Q: What chemical problem does this site pose for a binder?

A: The target is a bacterial protein containing a sulfatase-modifying factor enzyme-like domain. Its site is made largely of loops and mixes acidic side chains, arginines and aromatic rings, so a partner has to accommodate both kinds of charge alongside nonpolar surface. Nothing here is measured in a lab: the structures are computed, and each outcome reflects a prediction model's assessment of the interface.

Q: The target sequence is: MGQRLRLIPPGTFQMGSRDGVGEDDERPQHAVTLTRALWVCVHPVTQGQWQSVMKTTPWQGKSYVKSGSDVAATYVNWSDATEYCRVLSEREGRRYRLLTEAEWEYACRAGTTTQWSFGDDESGLQEYAWYDKNSPAHAESVGKKRANAFGLYDMHGNVWEWCSDWYGSYGKSAVVDPAGPSSGSSRVVRGGCWRDGPYDVRSGYRYGCGPGFRHNLFGFRVCSDS

The starting design, a helical minibinder of 86 residues, is: MSEKELDEKFEKVFEDVLEEFLKEREKYYEEVDDEEFRKLVKEEFEKKIKEYGINPKDVNENKLKRRERDVEIKVLKKIQKEVEAE

The predicted pose of the binder on its target:
């Protein structure tokens, strides 16, 4: 199974949330410039893709896991995801990696400043996301909900997605191609998952998790430099 | 209550919840499904915040849910680490 990629244009966006919106760690809102176009996979890595590349099935036999080649792969930690990118890169002769947190939020927002990529009306989540109000208690088949304006699926819900960054506080200054702190104890996960409510699947919501932790909540998607 | 004082209380809540679950860590690692585990953590979390004088109605609902998730994830991580070390 090959990676389905969409080219995302370079641009500047407001990262994070303005005062009075979201959690403290979503602030300060600040300008981020991404200077290069980026090929982004249109959905999270699937069980079929993982198995084809890594020849393992870490989710198999675990509770709250739906089996299926098109279901988002879970029970993969940050190091597993990074190794997937390394192996896939060797296999295809093309550099794959995790998105940075800034790249992830830029891709998710797809030009919007609203709480979700489709606006501020949470009722839209029924069309865009697998989340607590519509999930049968597991990660779901990818790409079954509506794509955002960049053509990306499951940016809201389904699985938390590992990003390359260490989790850390935002600064207030505009930045160019940020990659996060140089060290830390947790890696960034974004987007929320199938068991989370509307608040946790917002474009600006962020979470830090130990890079060695595996669970039915966490998966990832890949990108490739243009 | 100051944000610092509230944070300190949540750390104590985490420690107490963790201690309760580590007593039977093999059970929670092997036998209890994730939904049941989440419900048990929620019950213990709610008990402990009350014991430390945290009234849920005085804390932002989303902040409280995030703290509860933090406790769940950290407890699972500690159980995973301890069982794997044996």

Each trial mutates the incumbent, the best design so far, and is compared with it. What comes of N62E, where the binder's helix 4 rests against the target's Y199?

A: The modelled interaction gets far weaker, and no reliable pose emerges. The new negative charge may be repelled by the target's nearby E23. N62 stays.

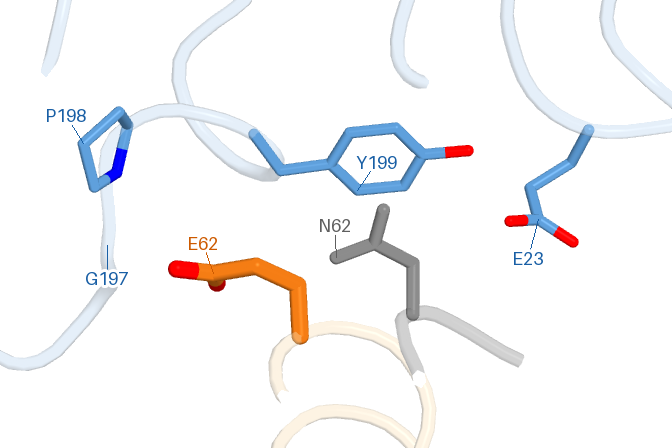
N62E near target E23 and Y199, with the old side chain gray, the new one orange and target residues blue. Here and below, any dashes link polar atoms that lie close in one sampled model; a bond that most other predictions lack is treated as absent in the text.

Q: On the same helix, R69 forms salt bridges with the target's D196 and D200, hydrogen-bonds to Y205 and lies against Y207. What does R69M do?

A: It greatly weakens the modelled interaction, leaving the binder's placement uncertain. Methionine is long and flexible, but probably cannot replace arginine's charge and hydrogen bonding among these acids. R69 is kept.

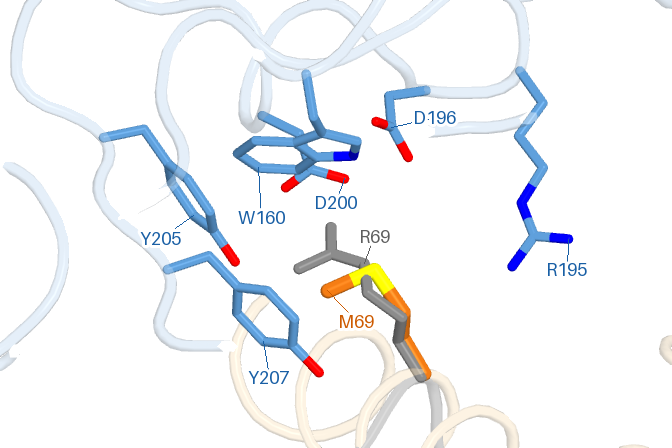
R69M, overlaid on the earlier pose, with target D196, D200, Y205 and Y207.

Q: Farther along, Q80 hydrogen-bonds to the backbone of the target's R214. How does Q80I fare?

A: The modelled interaction is weaker, without a dependable pose, so Q80 remains. Isoleucine's side chain cannot make that hydrogen bond, which may explain the loss.

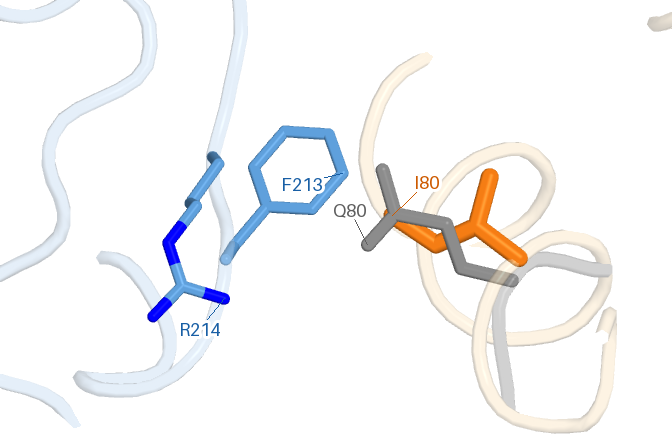
Q80I, overlaid on the earlier pose, beside target F213 and R214.

Q: In helix 3, E35 leans on the target's Y64. What about E35I?

A: The modelled interaction is essentially unchanged. Isoleucine leans on Y64 too, suggesting that this contact needs no charge. The incumbent keeps E35.

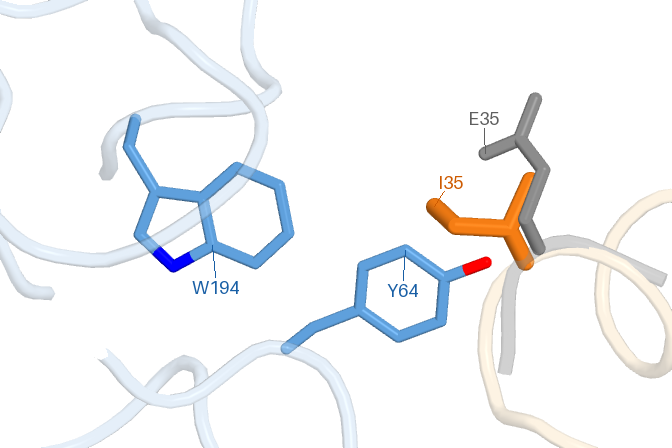
E35I beside target Y64 and W194.

Q: Back in helix 4, R66 pairs with the target's D25, hydrogen-bonds to the R206 backbone and touches E23 and Y205. What follows from R66N?

A: A much weaker modelled interaction, with no trustworthy pose. Asparagine is polar but short and neutral, so it probably cannot span those partners or offset the acid. R66 stays.

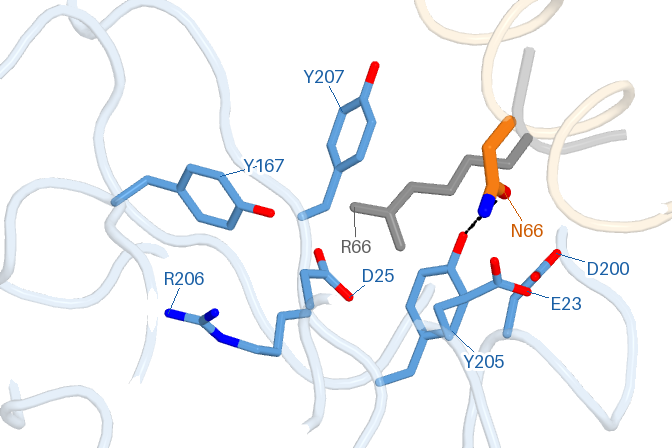
R66N among target E23, D25, Y205 and R206.

Q: I73, in helix 4, touches the target's F213. What does I73F change?

A: The modelled interaction gets far stronger, and this design becomes the incumbent. F73 contacts the target's Y207, L217 and F218 as well as F213, while the binder's R66 trades its E23 contact for one with Y207. The larger ring appears to fill a hydrophobic pocket that isoleucine only begins to occupy.

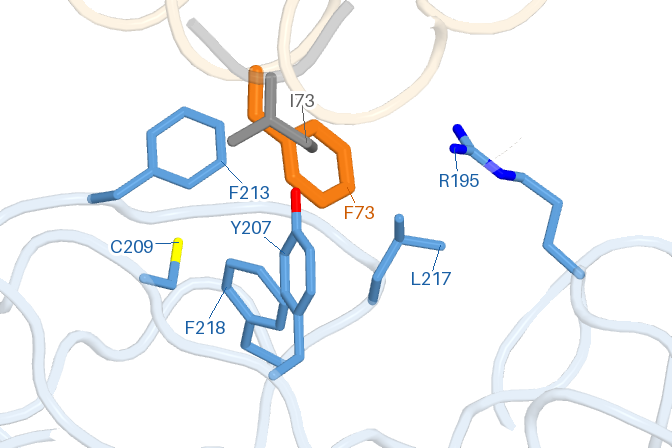
I73F with target Y207, F213, L217 and F218.

Q: Consider R66S with R69E. These arginines pair with the target's acids, R66 with D25 and R69 with D196 and D200, and both contact Y205 and Y207. What happens?

A: The modelled interaction weakens sharply and the pose becomes uncertain, so both arginines stay. Removing their charges and putting an acid among acids is a plausible cause, though the two mutations' effects cannot be separated.

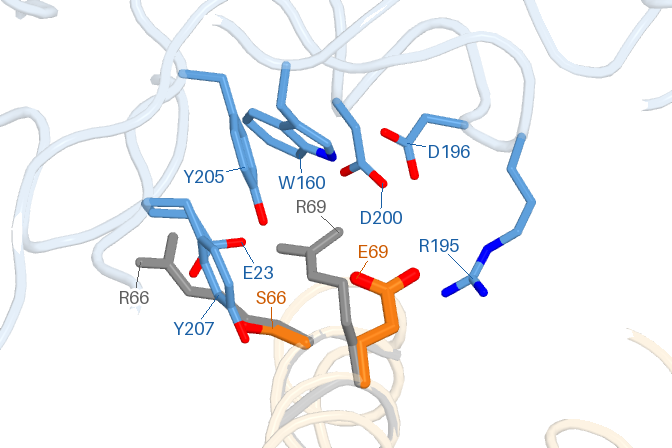
R66S and R69E, overlaid on the earlier pose, with target D196, D200, Y205 and Y207.

Q: And R66H alone, at the position contacting the target's D25, Y205, Y207 and the R206 backbone?

A: Here the modelled interaction is far weaker, with no settled pose. Histidine is shorter than arginine and mostly uncharged at neutral pH, so, like asparagine, it likely lacks the reach and charge for D25. The incumbent stands.

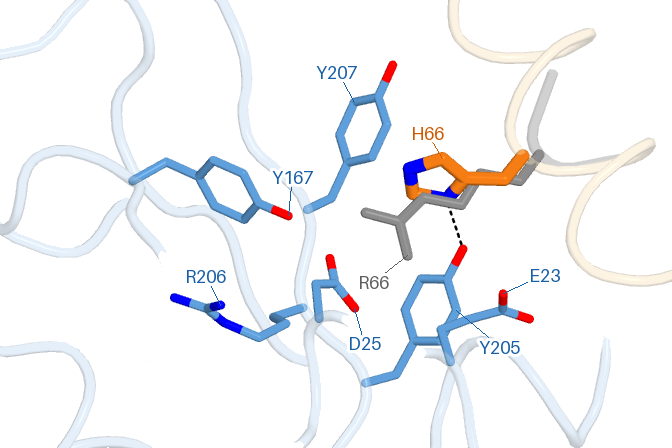
R66H among target D25, Y205, R206 and Y207.

Q: What does N62H do where asparagine meets the target's Y199?

A: It strengthens the modelled interaction and is carried forward. H62 still lies against Y199, and elsewhere the binder's E35 gains a salt bridge to the target's R195. A ring may offer the tyrosine a broader face, without the negative charge that glutamate brings near the target's E23.

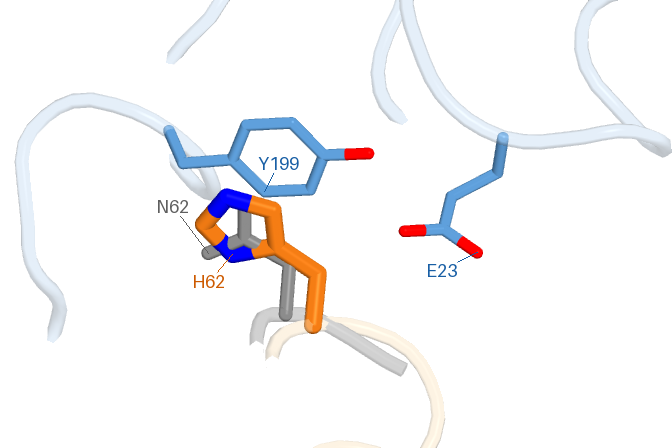
N62H beside target E23 and Y199.

Q: R38 in helix 3 presses against the target's R195 despite their like charges, while E72 in helix 4 forms a salt bridge with it. How do R38D and E72P fare together?

A: The pair leaves the modelled interaction much weaker, with no reliable pose, and is dropped. Proline removes the salt bridge and tends to break helices, which could mask any benefit from aspartate, but neither mutation is tested alone.

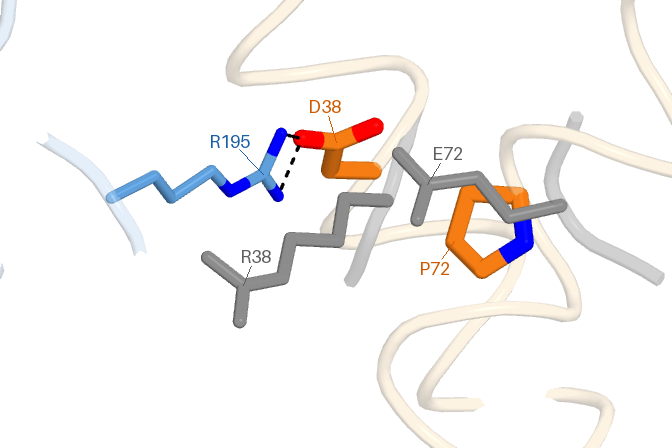
R38D and E72P around target R195.

Q: D34 in helix 3 hydrogen-bonds to the target's Y75 and N216 and touches H215. R69 contacts the target's D200, Y205 and Y207. What about D34I with R69Y?

A: The modelled interaction falls off steeply, the pose is unresolved, and the incumbent holds. Isoleucine gives up side-chain hydrogen bonds and tyrosine gives up the positive charge. Given R69M, losing the arginine might suffice, so this says little about D34.

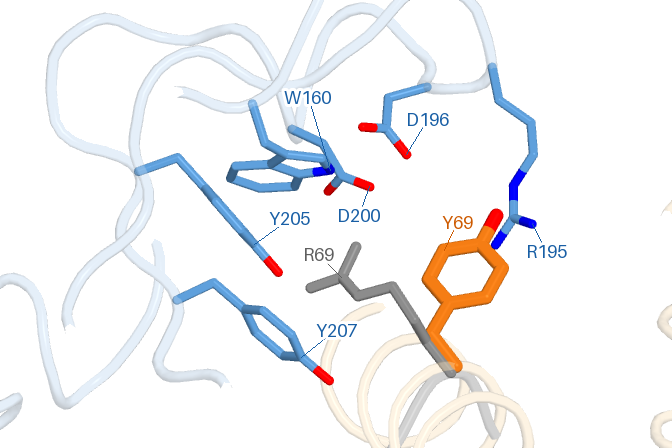
R69Y, overlaid on the earlier pose, with target D196, D200, Y205 and Y207.

Q: R66 now contacts the target's D25, Y167, Y207 and R206 backbone, and R69 its D200, Y205 and Y207. What is the effect of R66Q with R69T?

A: A far weaker modelled interaction and no credible pose, so neither is kept. Both replacements can hydrogen-bond, but polarity without arginine's charge and length seems insufficient, consistent with the other substitutions at these positions.

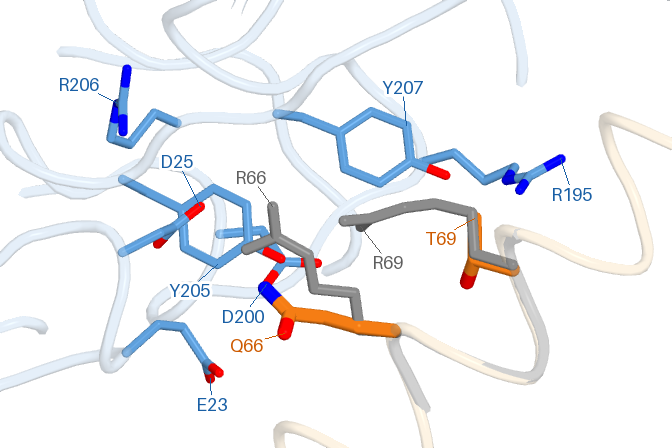
R66Q and R69T, overlaid on the earlier pose, with target D25, D200, Y205 and Y207.

Q: F73 sits among the target's Y207, F213, L217 and F218. What does F73I do in the present incumbent?

A: The modelled interaction gets much weaker. Isoleucine reaches only F213, and the binder's E35 loses its salt bridge to the target's R195. The reversal supports the idea that filling this pocket matters, with H62 present as well. F73 is retained.

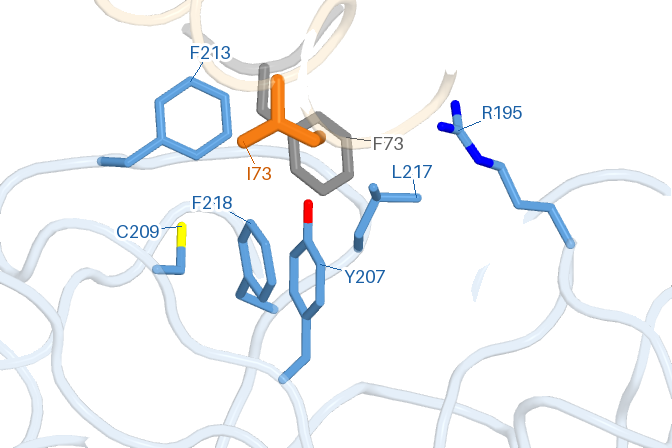
F73I with target Y207, F213, L217 and F218.

Q: E15 in helix 1 has no persistent target contact, and R38 lies against the target's like-charged R195. What comes of E15K with R38E?

A: Together they make the modelled interaction stronger, and both enter the incumbent. K15 makes no lasting contact either, while E38 rests on R195 without a salt bridge. The binder's D34 gains packing against the target's Y75 and yields its N216 hydrogen bond to the binder's E35, which also picks up the target's W194. The binder's E3 no longer sits close to the target's like-charged D24. Relief of repulsion at R195 is a reasonable explanation, though neither mutation can be credited alone.

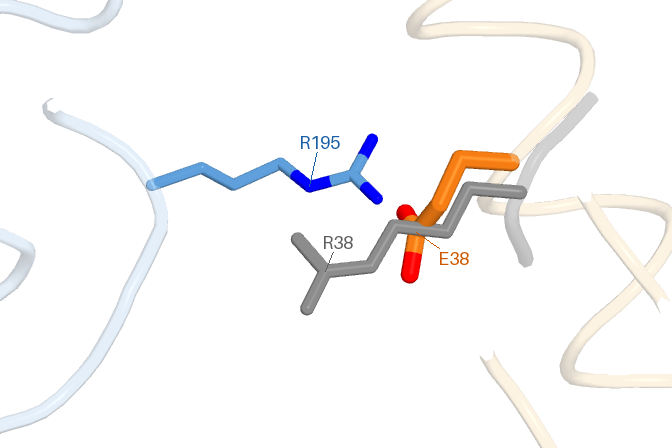
R38E beside target R195.

Q: L76 in helix 4 lies against the target's F213. How does L76W turn out?

A: The modelled interaction weakens, so leucine stays. W76 still touches F213, but the binder's Q80 loses both its F213 contact and its hydrogen bond to the target's R214 backbone. The bulky ring may crowd its neighbour out of position.

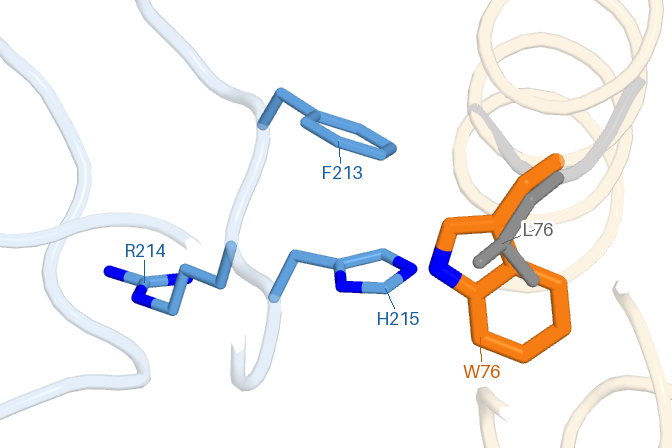
L76W near target F213, R214 and H215.

Q: V32 sits in a binder loop, with no consistent target contact. What about V32N?

A: The result is a weaker modelled interaction, and V32 remains. N32 has no regular contact either, although the binder's K63 loses a salt bridge to the target's D24. The local contacts do not explain this outcome.

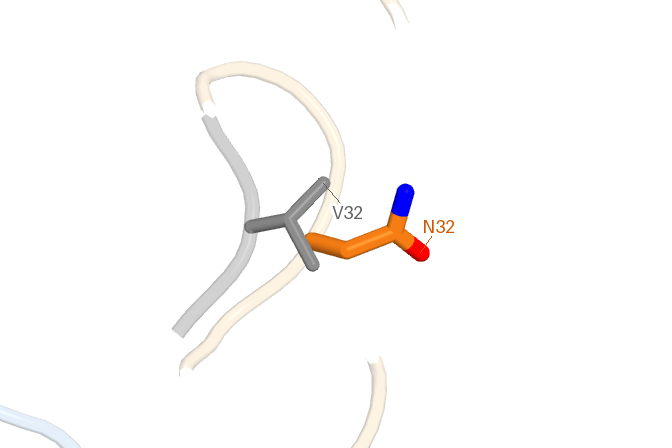
V32N, with no target residue close enough to be drawn.

Q: Next door, D33 rests on the target's S63 and Y64. What does D33N do?

A: The modelled interaction gets weaker, and D33 is kept. N33 touches and hydrogen-bonds to Y64 but leaves S63. The binder's E38 takes over from E35 the salt bridge to the target's R195. The hydrogen bond to the target's N216 passes from E35 back to D34, which loses its packing on the target's Y75. With gains and losses mixed, the cause is unclear, though the start of helix 3 may be seated less favorably.

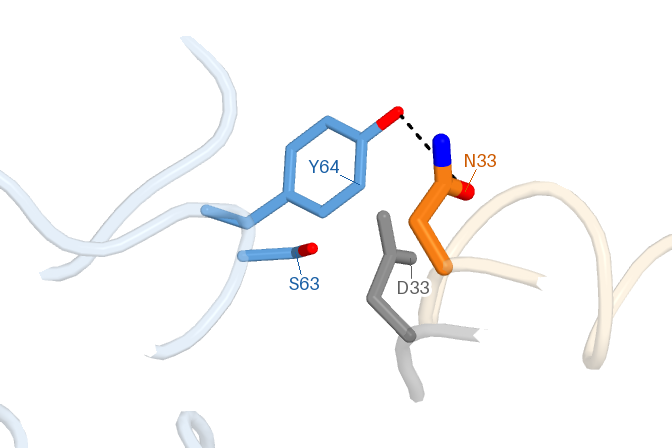
D33N beside target S63 and Y64.

Q: K77 in helix 4 touches the target's G210 and F213. What happens with K77L?

A: The modelled interaction grows stronger, making this the incumbent. L77 keeps those contacts and adds the target's G212. Glycines leave the backbone exposed, and leucine probably covers that surface and the adjacent ring better than a flexible, charged lysine.

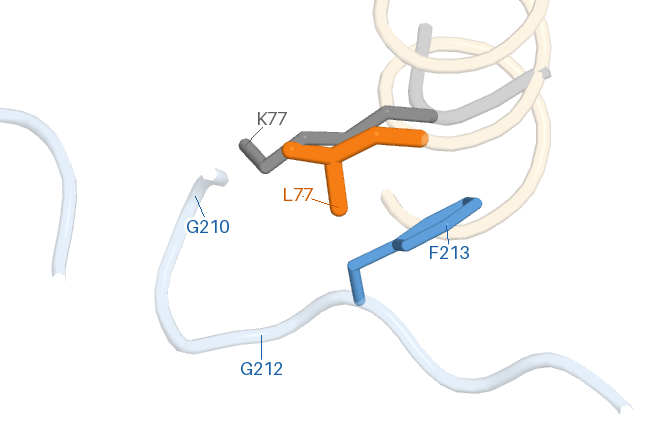
K77L against target G210, G212 and F213.

Q: Which design is best overall?

A: The one carrying E15K, R38E, N62H, I73F and K77L. Its modelled interaction is far stronger than the starting design's and its interface is predicted with confidence, although real binding is unknown.

Its sequence is: MSEKELDEKFEKVFKDVLEEFLKEREKYYEEVDDEEFEKLVKEEFEKKIKEYGINPKDVNEHKLKRRERDVEFKVLLKIQKEVEAE

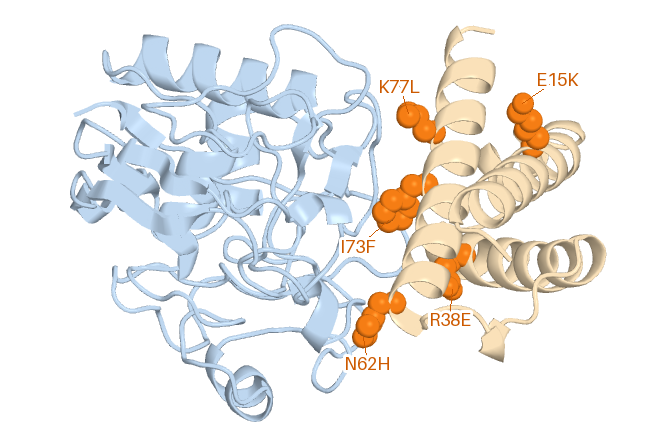
The whole final complex, with the target pale blue, the binder pale orange and side chains that differ from the start as orange spheres.

Q: What does this target want from a binder?

A: The predictions favor a helix that presents positive charges, then hydrophobic side chains. Binder positions 66 and 69 call for arginine, pairing with the target's D25, D196 and D200 while lying against Y205 and Y207. Position 73 favors phenylalanine in the pocket of Y207, F213, L217 and F218. Leucines at 76 and 77 cover the target's F213, the latter also its neighbouring glycines. At either end, histidine at 62 suits the target's Y199, and glutamine at 80 suits the R214 backbone.

Around the target's R195, the preferred design offers acids at 35, 38 and 72, though the evidence is softer: 35 tolerates isoleucine in the starting design, and 38 and 72 change only alongside other mutations.

The predictions argue against shorter or neutral replacements for the arginines, glutamate at 62, isoleucine at 73 or 80, tryptophan at 76 and, tentatively, proline within helix 4. They also favor leaving the binder's loop residues V32 and D33 intact, even though V32 makes no steady contact with the target.